The starting design is a 122-residue nanobody that finds no reliable resting place on its target, an EthD domain-containing protein from Candidatus Schekmanbacteria. Every structure and binding effect described here is computed, and none has been measured.

Target sequence: MLNIIVCYRLKPEVTNEEYEKYFKQEKYPLVMSFPSVNTFKLNRVMETLEGKGTADYVGVLEIESLASYQRDRETIEFQEFLSKWITFVEPSSINVSYVEEVRI

Starting nanobody: QVQLVESGGGSVQPGGSLRLSCVVSGYTSDDYPVGWFRQVPGKGLEWVSGIIVKEDYTYYADSVKGRFTISQDNAKNTVYLQMNSLKPEDTAMYYCAAADLSPRSPGKFKYWGKGTQVTVSS

In silico complex, binder last:
Amino acid sequence: MLNIIVCYRLKPEVTNEEYEKYFKQEKYPLVMSFPSVNTFKLNRVMETLEGKGTADYVGVLEIESLASYQRDRETIEFQEFLSKWITFVEPSSINVSYVEEVRI
Amino acid sequence: QVQLVESGGGSVQPGGSLRLSCVVSGYTSDDYPVGWFRQVPGKGLEWVSGIIVKEDYTYYADSVKGRFTISQDNAKNTVYLQMNSLKPEDTAMYYCAAADLSPRSPGKFKYWGKGTQVTVSS
């Protein structure tokens, strides 16, 4: 299964409640509308159990392929979503990984 | 009123370089996403690169990473796109655009320039 993992911190002035309202009302429906996206889950980091905490949220997108995801990212609609999203997050904290599940 | 004016387009051979400029006027916010888009006749708009002006945070389409660099000069209200190692596939009309971050317009690129032509031919 192919996934995109997105880690980031919120800007100091943005509350979890404010961000999660935006996610539920705007980000989730929009991201799920892109052809490459099969599922989208948002995880709130409750506590960093070991090491230095680097993220407030971890998003997980299941995608059809990297190529189809990159085509979606280059659309005006995707860039408009990014333009809104980055008003909530610290841009320097954003880490995006393309990952494949290591199956047992 | 917000206005964007592109310049710096032209004709160049493959492997050449051009620097596009986008002068932004009439805007009152200092935290504005600015983007470069391009269009080949008969194709839709393709996003190329973007910058968050206040934070100097930059991002690029995969097709231009390593070849194009977006930058800014806030004293001149100008965003630049340095295009190196140009390929025939980069031939397009290039537009700069600025996002409207008002509550009613969540991140839409509302303000657009008229474009500048880039032609890469051998």

Nanobody residues are numbered sequentially along the chain. Substitutions are always in the nanobody, and each mutant is built from and compared with the reference, the best design so far.

## Mutant 1

Tyr57 in CDR2 and Ala99 and Phe109 in CDR3 have no dependable target contacts. What does Y57F/A99Q/F109H do?

Prediction: The mutant scores below the reference. It also lacks a settled pose, so contacts cannot explain the drop.

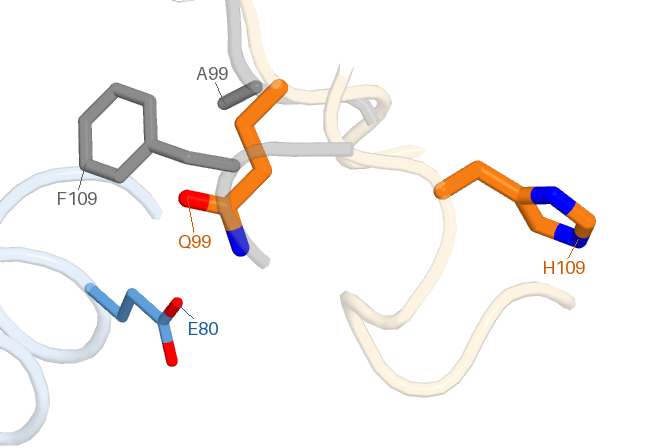
F109H and A99Q near target Glu80, with the reference overlaid on the mutant's pose; old side chains are gray, new ones orange and target residues blue. Each close-up shows one of several predicted models, with close polar atoms joined by dashes; the text goes by what most predictions agree on, which may be fewer bonds.

## Mutant 2

Ile52 and Glu55 in CDR2 likewise have no established partners. How does I52S/E55I fare?

Prediction: Computed binding goes down. One hydrophobic side chain leaves and another arrives, but the placement stays too uncertain to suggest a cause.

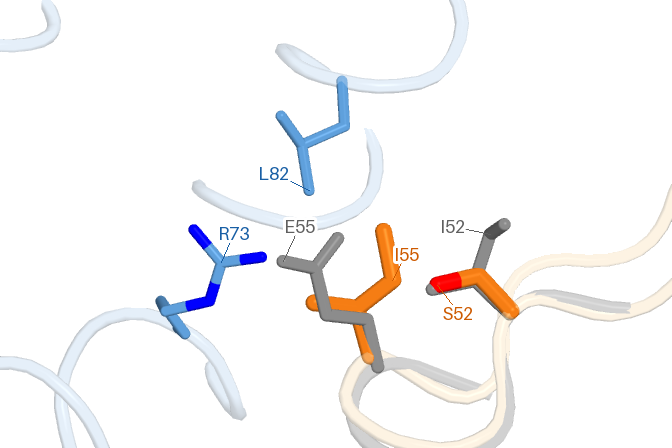
E55I and I52S near target Arg73 and Leu82, with the reference overlaid on the mutant's pose.

## Mutant 3

What happens when the same two residues change along with Pro106 in CDR3, also without known contacts, in I52Y/E55D/P106S?

Prediction: The mutant comes out ahead and becomes the reference. The nanobody now settles against a helical surface of the target: Tyr52 rests on target Ile86, Asp55 meets Pro91, and Ser106 grazes Glu80 and Lys84. Covering hydrophobic Ile86 with a ring may help, as may freeing CDR3 from a proline, but the effects cannot be separated.

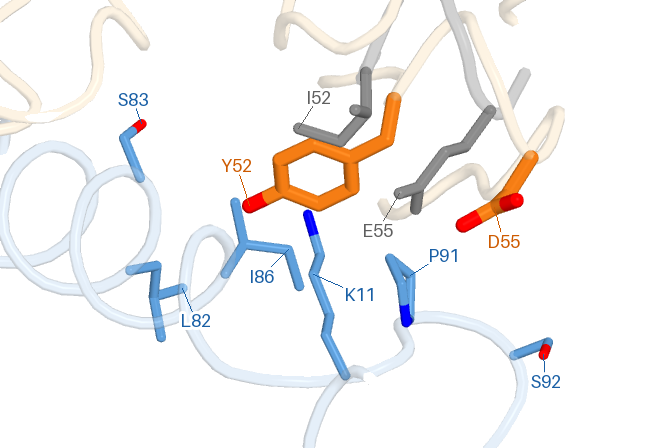
E55D and I52Y with target Lys11, Leu82, Ser83, Ile86, Pro91 and Ser92.

## Mutant 4

Tyr59 in CDR2 hydrogen-bonds to target Gln79, and Ser105 in CDR3 brushes Lys84. Phe109 lies against Gln79 and Glu80, with a backbone hydrogen bond to the latter. What follows from Y59F/S105A/F109P?

Prediction: The combination is computed to be strongly unfavorable, and the pose becomes uncertain. Two hydroxyls disappear, while proline supplies neither an aromatic ring nor a backbone NH. The damage at 109 is a plausible cause.

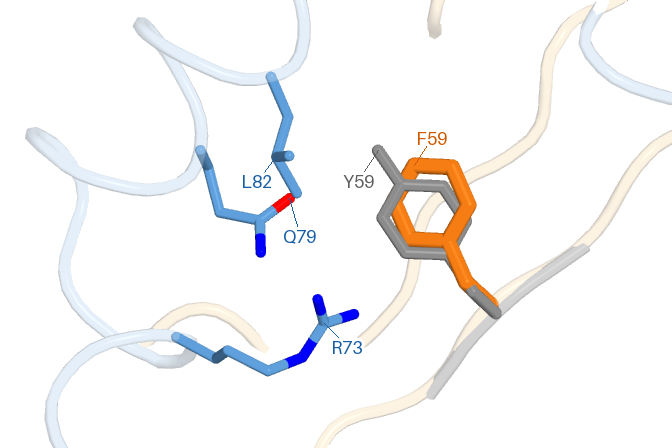
Y59F overlaid on the reference pose, with target Arg73, Gln79 and Leu82.

## Mutant 5

Tyr52 covers target Ile86, while Ser106 lightly touches Glu80 and Lys84. How does Y52L/S106P compare?

Prediction: It scores far below the reference, with no dependable placement. Leucine keeps position 52 hydrophobic, so the returning proline may be the problem, constraining CDR3 beside the target helix. This pair alone cannot settle that.

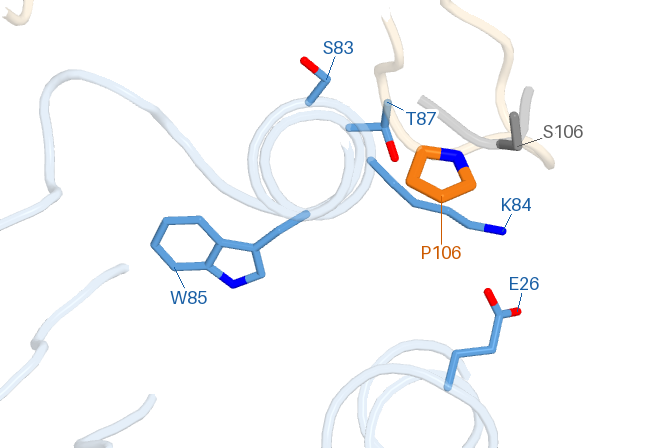
S106P overlaid on the reference pose, with target Glu26, Ser83, Lys84, Trp85 and Thr87.

## Mutant 6

Pro33 in CDR1 makes only glancing contact with target Ser83, and Asp55 rests on Pro91. What is the effect of P33K/D55E?

Prediction: Computed binding goes up sharply, and this mutant becomes the reference. Lys33 lies against target Ser83 and hydrogen-bonds to both it and the Gln79 backbone, while Glu55 keeps the Pro91 contact. Lysine's long reach and hydrogen-bonding amine probably suit this polar spot, although the substitution is not tested alone.

The surrounding contacts shift too. The nanobody's Trp47 gains target Arg73, and its Leu101 moves from Thr87 to Ser83 and Ile86. Its Asp31 loses a salt bridge to target Lys11, and its Asp62 a backbone hydrogen bond to Glu74.

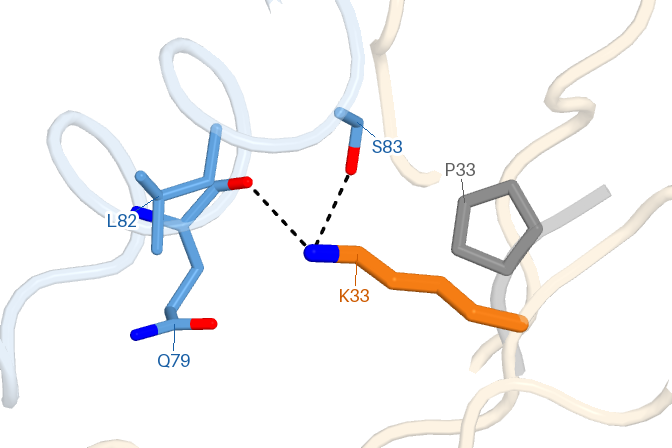
P33K with target Gln79, Leu82 and Ser83.

## Mutant 7

In CDR3, Asp100 has no consistent target partner and Ser106 just reaches target Lys84. Does D100E/S106P help or hurt?

Prediction: The mutant is inferior by the score. Glu100 still finds no steady partner, and Pro106 skims target Glu80 and Lys84. Neighboring Ser105 loses its backbone hydrogen bond to Lys84, which suggests a change in loop shape.

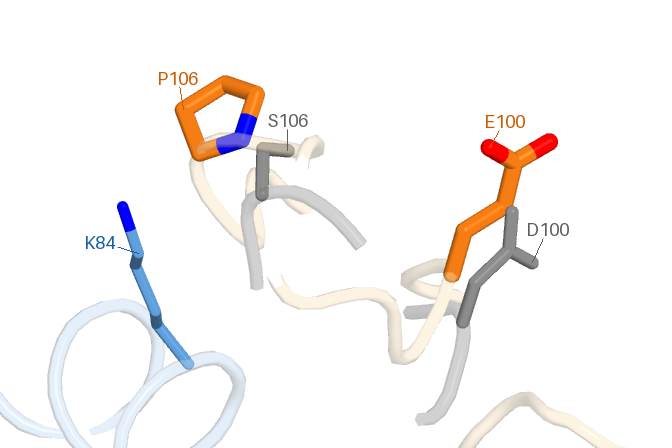
S106P and D100E with target Lys84.

## Mutant 8

Ser105 makes that backbone hydrogen bond to target Lys84, and Phe109 sits against Gln79 and Glu80, hydrogen-bonding to Glu80. What does S105P/F109Y bring?

Prediction: It falls far behind, and no reliable pose remains. Proline restricts the backbone at a bonding position, while tyrosine adds a hydroxyl where there may be little room. Either could displace CDR3.

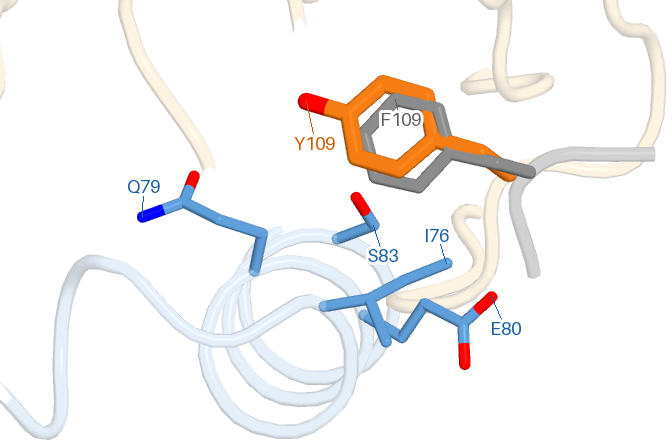
F109Y overlaid on the reference pose, with target Ile76, Gln79, Glu80 and Ser83.

## Mutant 9

Ser102 in CDR3 grazes target Thr87, and the Phe109 ring lies against Gln79 and Glu80. How does S102T/F109N perform?

Prediction: Computed binding drops steeply, though the nanobody stays docked. Thr102 touches Thr87 just as lightly. Asn109 keeps the backbone hydrogen bond to Glu80 but loses the packing, suggesting that the ring matters: even polar target residues have carbon stems to lean on. Elsewhere, the nanobody's Trp47 leaves target Arg73, and its Asp62 regains the bond to Glu74.

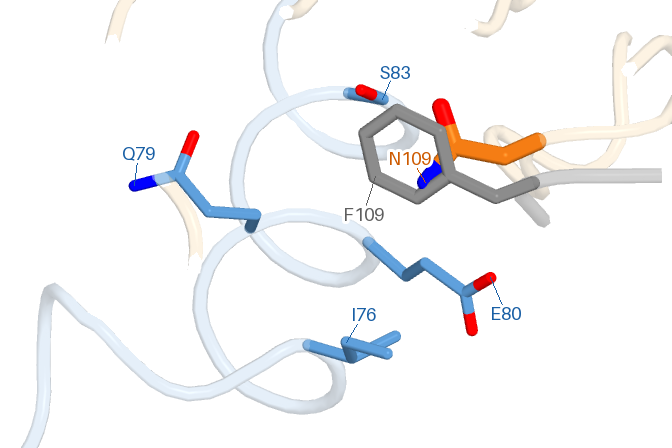
F109N with target Ile76, Gln79, Glu80 and Ser83.

## Mutant 10

Lys33 hydrogen-bonds to target Gln79 and Ser83, Leu101 in CDR3 covers Ser83 and Ile86, and Ser106 brushes Lys84. What comes of K33F/L101S/S106W?

Prediction: The mutant is far inferior by the score and has no clear placement. Phenylalanine cannot replace lysine's hydrogen bonds, serine offers little cover for Ile86, and tryptophan adds considerable bulk. All three may contribute.

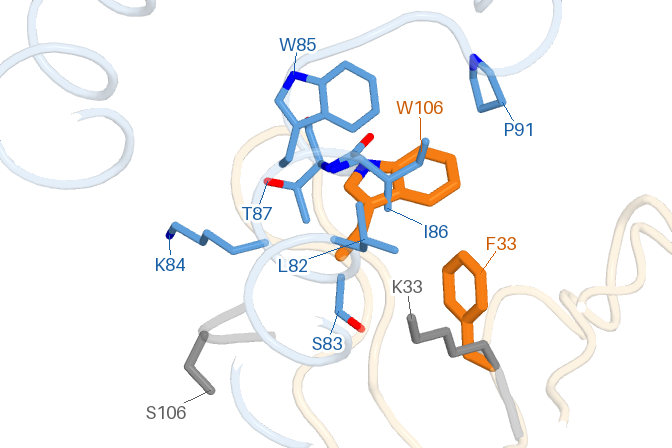
K33F and S106W overlaid on the reference pose, with target Leu82 through Thr87 and Pro91.

## Mutant 11

Leu101 nestles against target Ser83 and Ile86, and Ser106 is at the edge of Lys84. What about L101Y/S106Q?

Prediction: This pair is computed to be very unfavorable, leaving the pose unresolved. Both side chains grow, and they may not fit where CDR3 runs close to the helix.

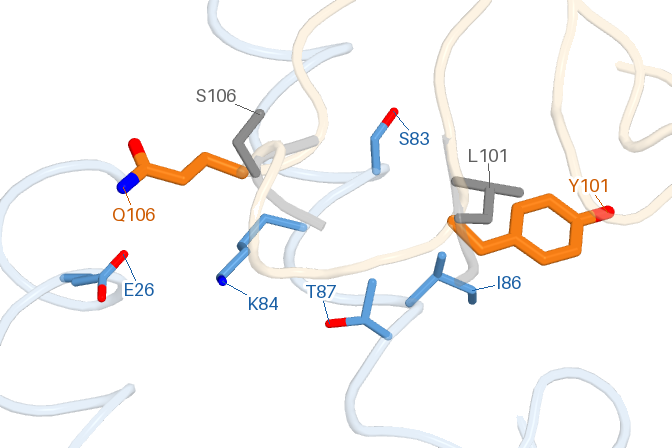
L101Y and S106Q overlaid on the reference pose, with target Glu26, Ser83, Lys84, Ile86 and Thr87.

## Mutant 12

Glu55 meets target Pro91, Ser105 bonds to Lys84, and Gly107 in CDR3 skims Glu80, Ser83 and Lys84. Where does E55G/S105T/G107R land?

Prediction: It lands far below the reference by the score, without a trustworthy pose. Glycine at 55 removes the side chain that reaches Pro91. Arginine at 107 may crowd the helix, and threonine's branch may alter the turn.

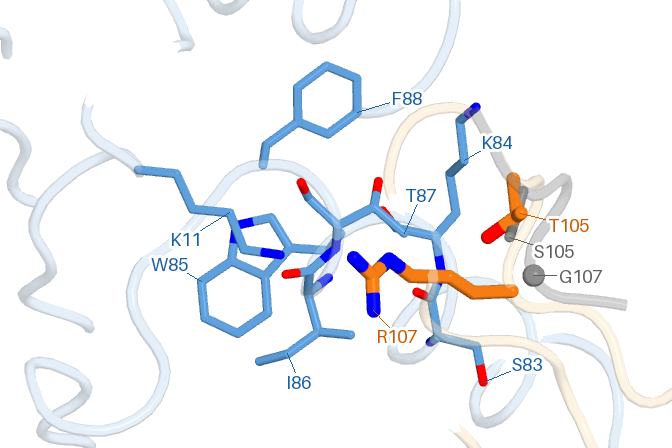
G107R and S105T overlaid on the reference pose, with target Lys11 and Ser83 through Phe88.

## Mutant 13

Tyr52 and Glu55 rest on target Ile86 and Pro91, respectively. How does Y52N/E55L change things?

Prediction: Computed binding goes down heavily, and the docking becomes uncertain. Small, polar asparagine is probably a poor partner for Ile86. Leucine seems compatible with Pro91, so the contacts do not reveal its part.

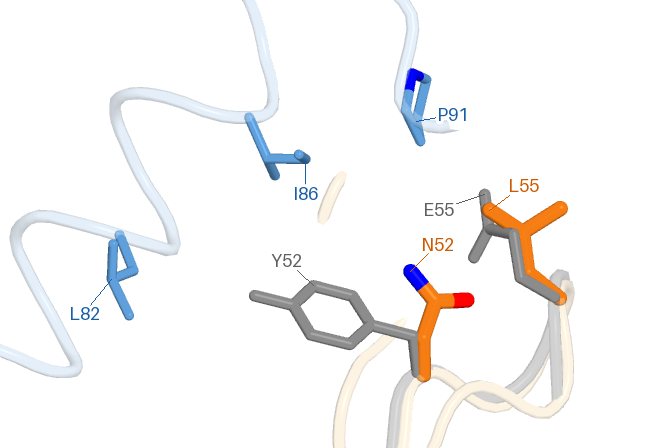
Y52N and E55L overlaid on the reference pose, with target Leu82, Ile86 and Pro91.

## Mutant 14

With Tyr52 on target Ile86 and Ser105 bonded through backbone to Lys84, what does Y52D/S105L do?

Prediction: The mutant comes out far behind, with no stable placement. Aspartate would put a charge against a hydrophobic patch, and leucine may be too large for the turn at 105.

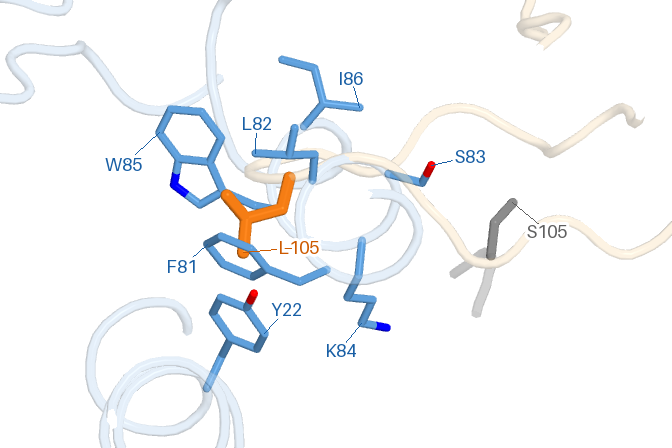
S105L overlaid on the reference pose, with target Tyr22 and Phe81 through Ile86.

## Mutant 15

Ser106 lightly contacts target Lys84, and Gly107 passes close to Glu80, Ser83 and Lys84. What is the result of S106R/G107N?

Prediction: It scores much lower, and the pose is no longer dependable. Arginine could repel Lys84, and asparagine needs room that glycine does not. Light contact need not mean spare space.

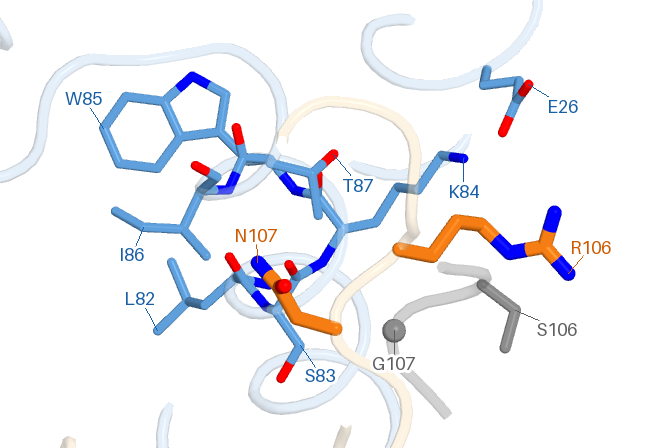
G107N and S106R overlaid on the reference pose, with target Glu26 and Leu82 through Thr87.

## Mutant 16

Tyr59 leans on target Gln79 and hydrogen-bonds to it, while Ser106 brushes Lys84. How does Y59S/S106G fare?

Prediction: Computed binding is about level, and the reference stays. Ser59 grazes target Arg73, and Gly106 grazes Glu80 and Lys84. The nanobody's Lys33 switches from the Gln79 backbone to its side chain and loses its packing against Ser83. Ser105 loses its bond to target Lys84, while Asp62 gains one to Glu74. These exchanges may roughly cancel, and Tyr59 appears dispensable.

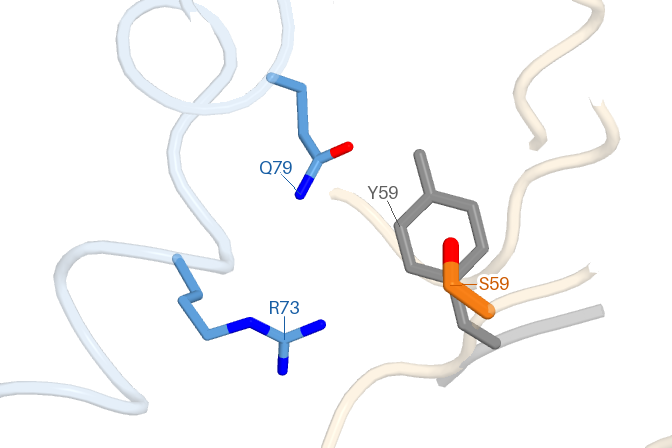
Y59S with target Arg73 and Gln79.

## Mutant 17

Tyr59 engages target Gln79, Ser106 borders Lys84, and Lys108 in CDR3 lies along Glu80, forming a salt bridge. What does Y59R/S106F/K108W yield?

Prediction: The set is computed to be highly unfavorable, with no convincing pose. Tryptophan cannot pair with Glu80's charge, phenylalanine may crowd the turn, and Arg59 could repel target Arg73. Their shares are unknown.

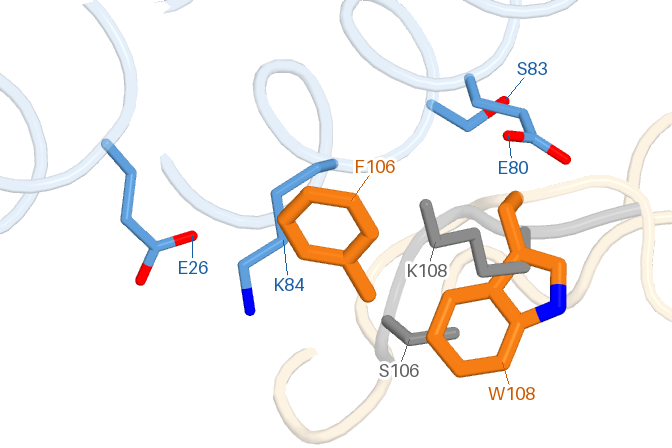
S106F and K108W overlaid on the reference pose, with target Glu26, Glu80, Ser83 and Lys84.

## Mutant 18

Ser102 just touches target Thr87, and Ser105 holds its backbone bond to Lys84. How does S102G/S105R compare?

Prediction: Computed binding falls a long way, and the placement becomes doubtful. Arginine brings bulk and positive charge near Lys84, while glycine may loosen the loop.

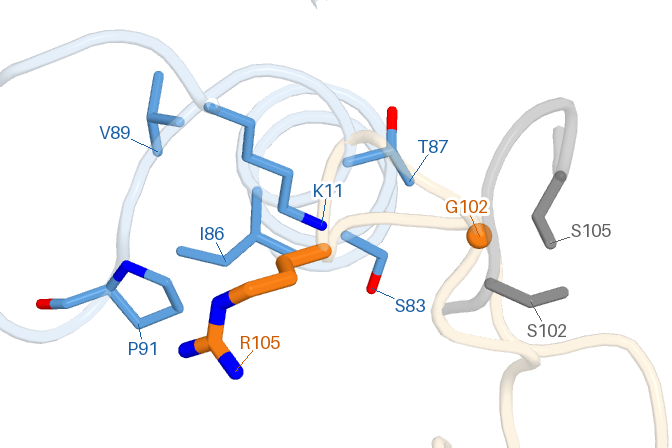
S105R and S102G overlaid on the reference pose, with target Lys11, Ser83, Ile86, Thr87, Val89 and Pro91.

## Mutant 19

Tyr52 covers target Ile86, and Tyr59 both leans on and hydrogen-bonds to Gln79. What happens with Y52L/Y59S?

Prediction: The mutant scores above the reference and replaces it. Leu52 contacts both target Ile86 and Pro91, while Ser59 grazes Arg73. Lys33 again switches to the Gln79 side chain and gives up its packing against Ser83, but Ser105 keeps its bond.

Leucine's branched shape may fit the hydrophobic patch better, though neither substitution is isolated. Y52L also appears in mutant 5, so that loss probably reflects its partner S106P or the different surrounding sequence.

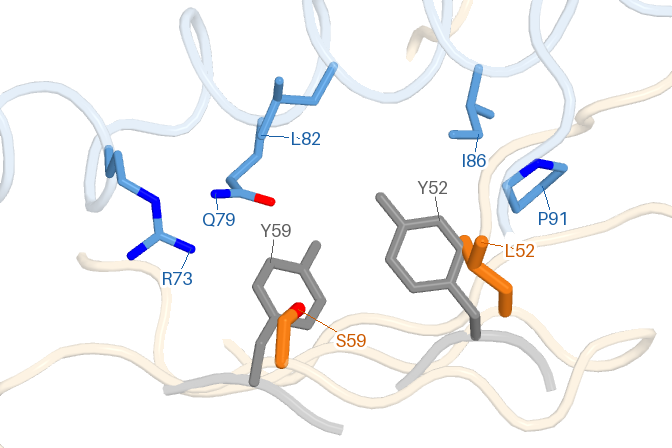
Y52L and Y59S with target Arg73, Gln79, Leu82, Ile86 and Pro91.

## What the target wants

The best design overall is mutant 19, which carries P33K/I52L/Y59S/P106S relative to the start, with position 55 back at glutamate. It scores far above the starting design, and its interface is modelled with confidence.

Final nanobody: QVQLVESGGGSVQPGGSLRLSCVVSGYTSDDYKVGWFRQVPGKGLEWVSGILVKEDYTSYADSVKGRFTISQDNAKNTVYLQMNSLKPEDTAMYYCAAADLSPRSSGKFKYWGKGTQVTVSS

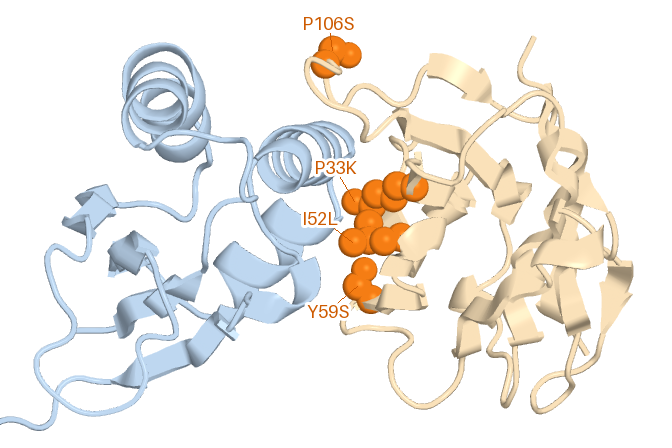
The final complex, with the target pale blue, the nanobody pale orange and side chains that differ from the start as orange spheres.

The predictions favor a binder that follows the target's helical surface from Gln70 to Pro91. At one end, target Ile86 and Pro91 suit hydrophobic partners, supplied by the nanobody's Leu52 and Leu101, with Glu55 also resting on Pro91. In the middle, target Gln79 and Ser83 suit a long hydrogen-bond donor, Lys33, with a small serine at 59 sufficient nearby. Target Glu80 takes a positive partner, Lys108, and shares the Phe109 ring with Gln79. Small residues at nanobody positions 105 to 107 appear to let the backbone approach Lys84.

The framework covers the other end, although no mutant tests it. Phe37 and Trp112 contact target Ile76; Trp47 lies against Arg73, Glu74 and Gln79; Ala61 meets Glu74; and Asp62 hydrogen-bonds to Gln70. The nanobody's Glu46 sits near the like charge of target Glu74, a possible weakness.

The predictions argue against proline or bulky side chains at 105 to 107, small polar or charged residues at 52, and replacing Lys33, Leu101, Lys108 or Phe109. Because every mutant combines substitutions, these preferences are inferences from the pattern as a whole.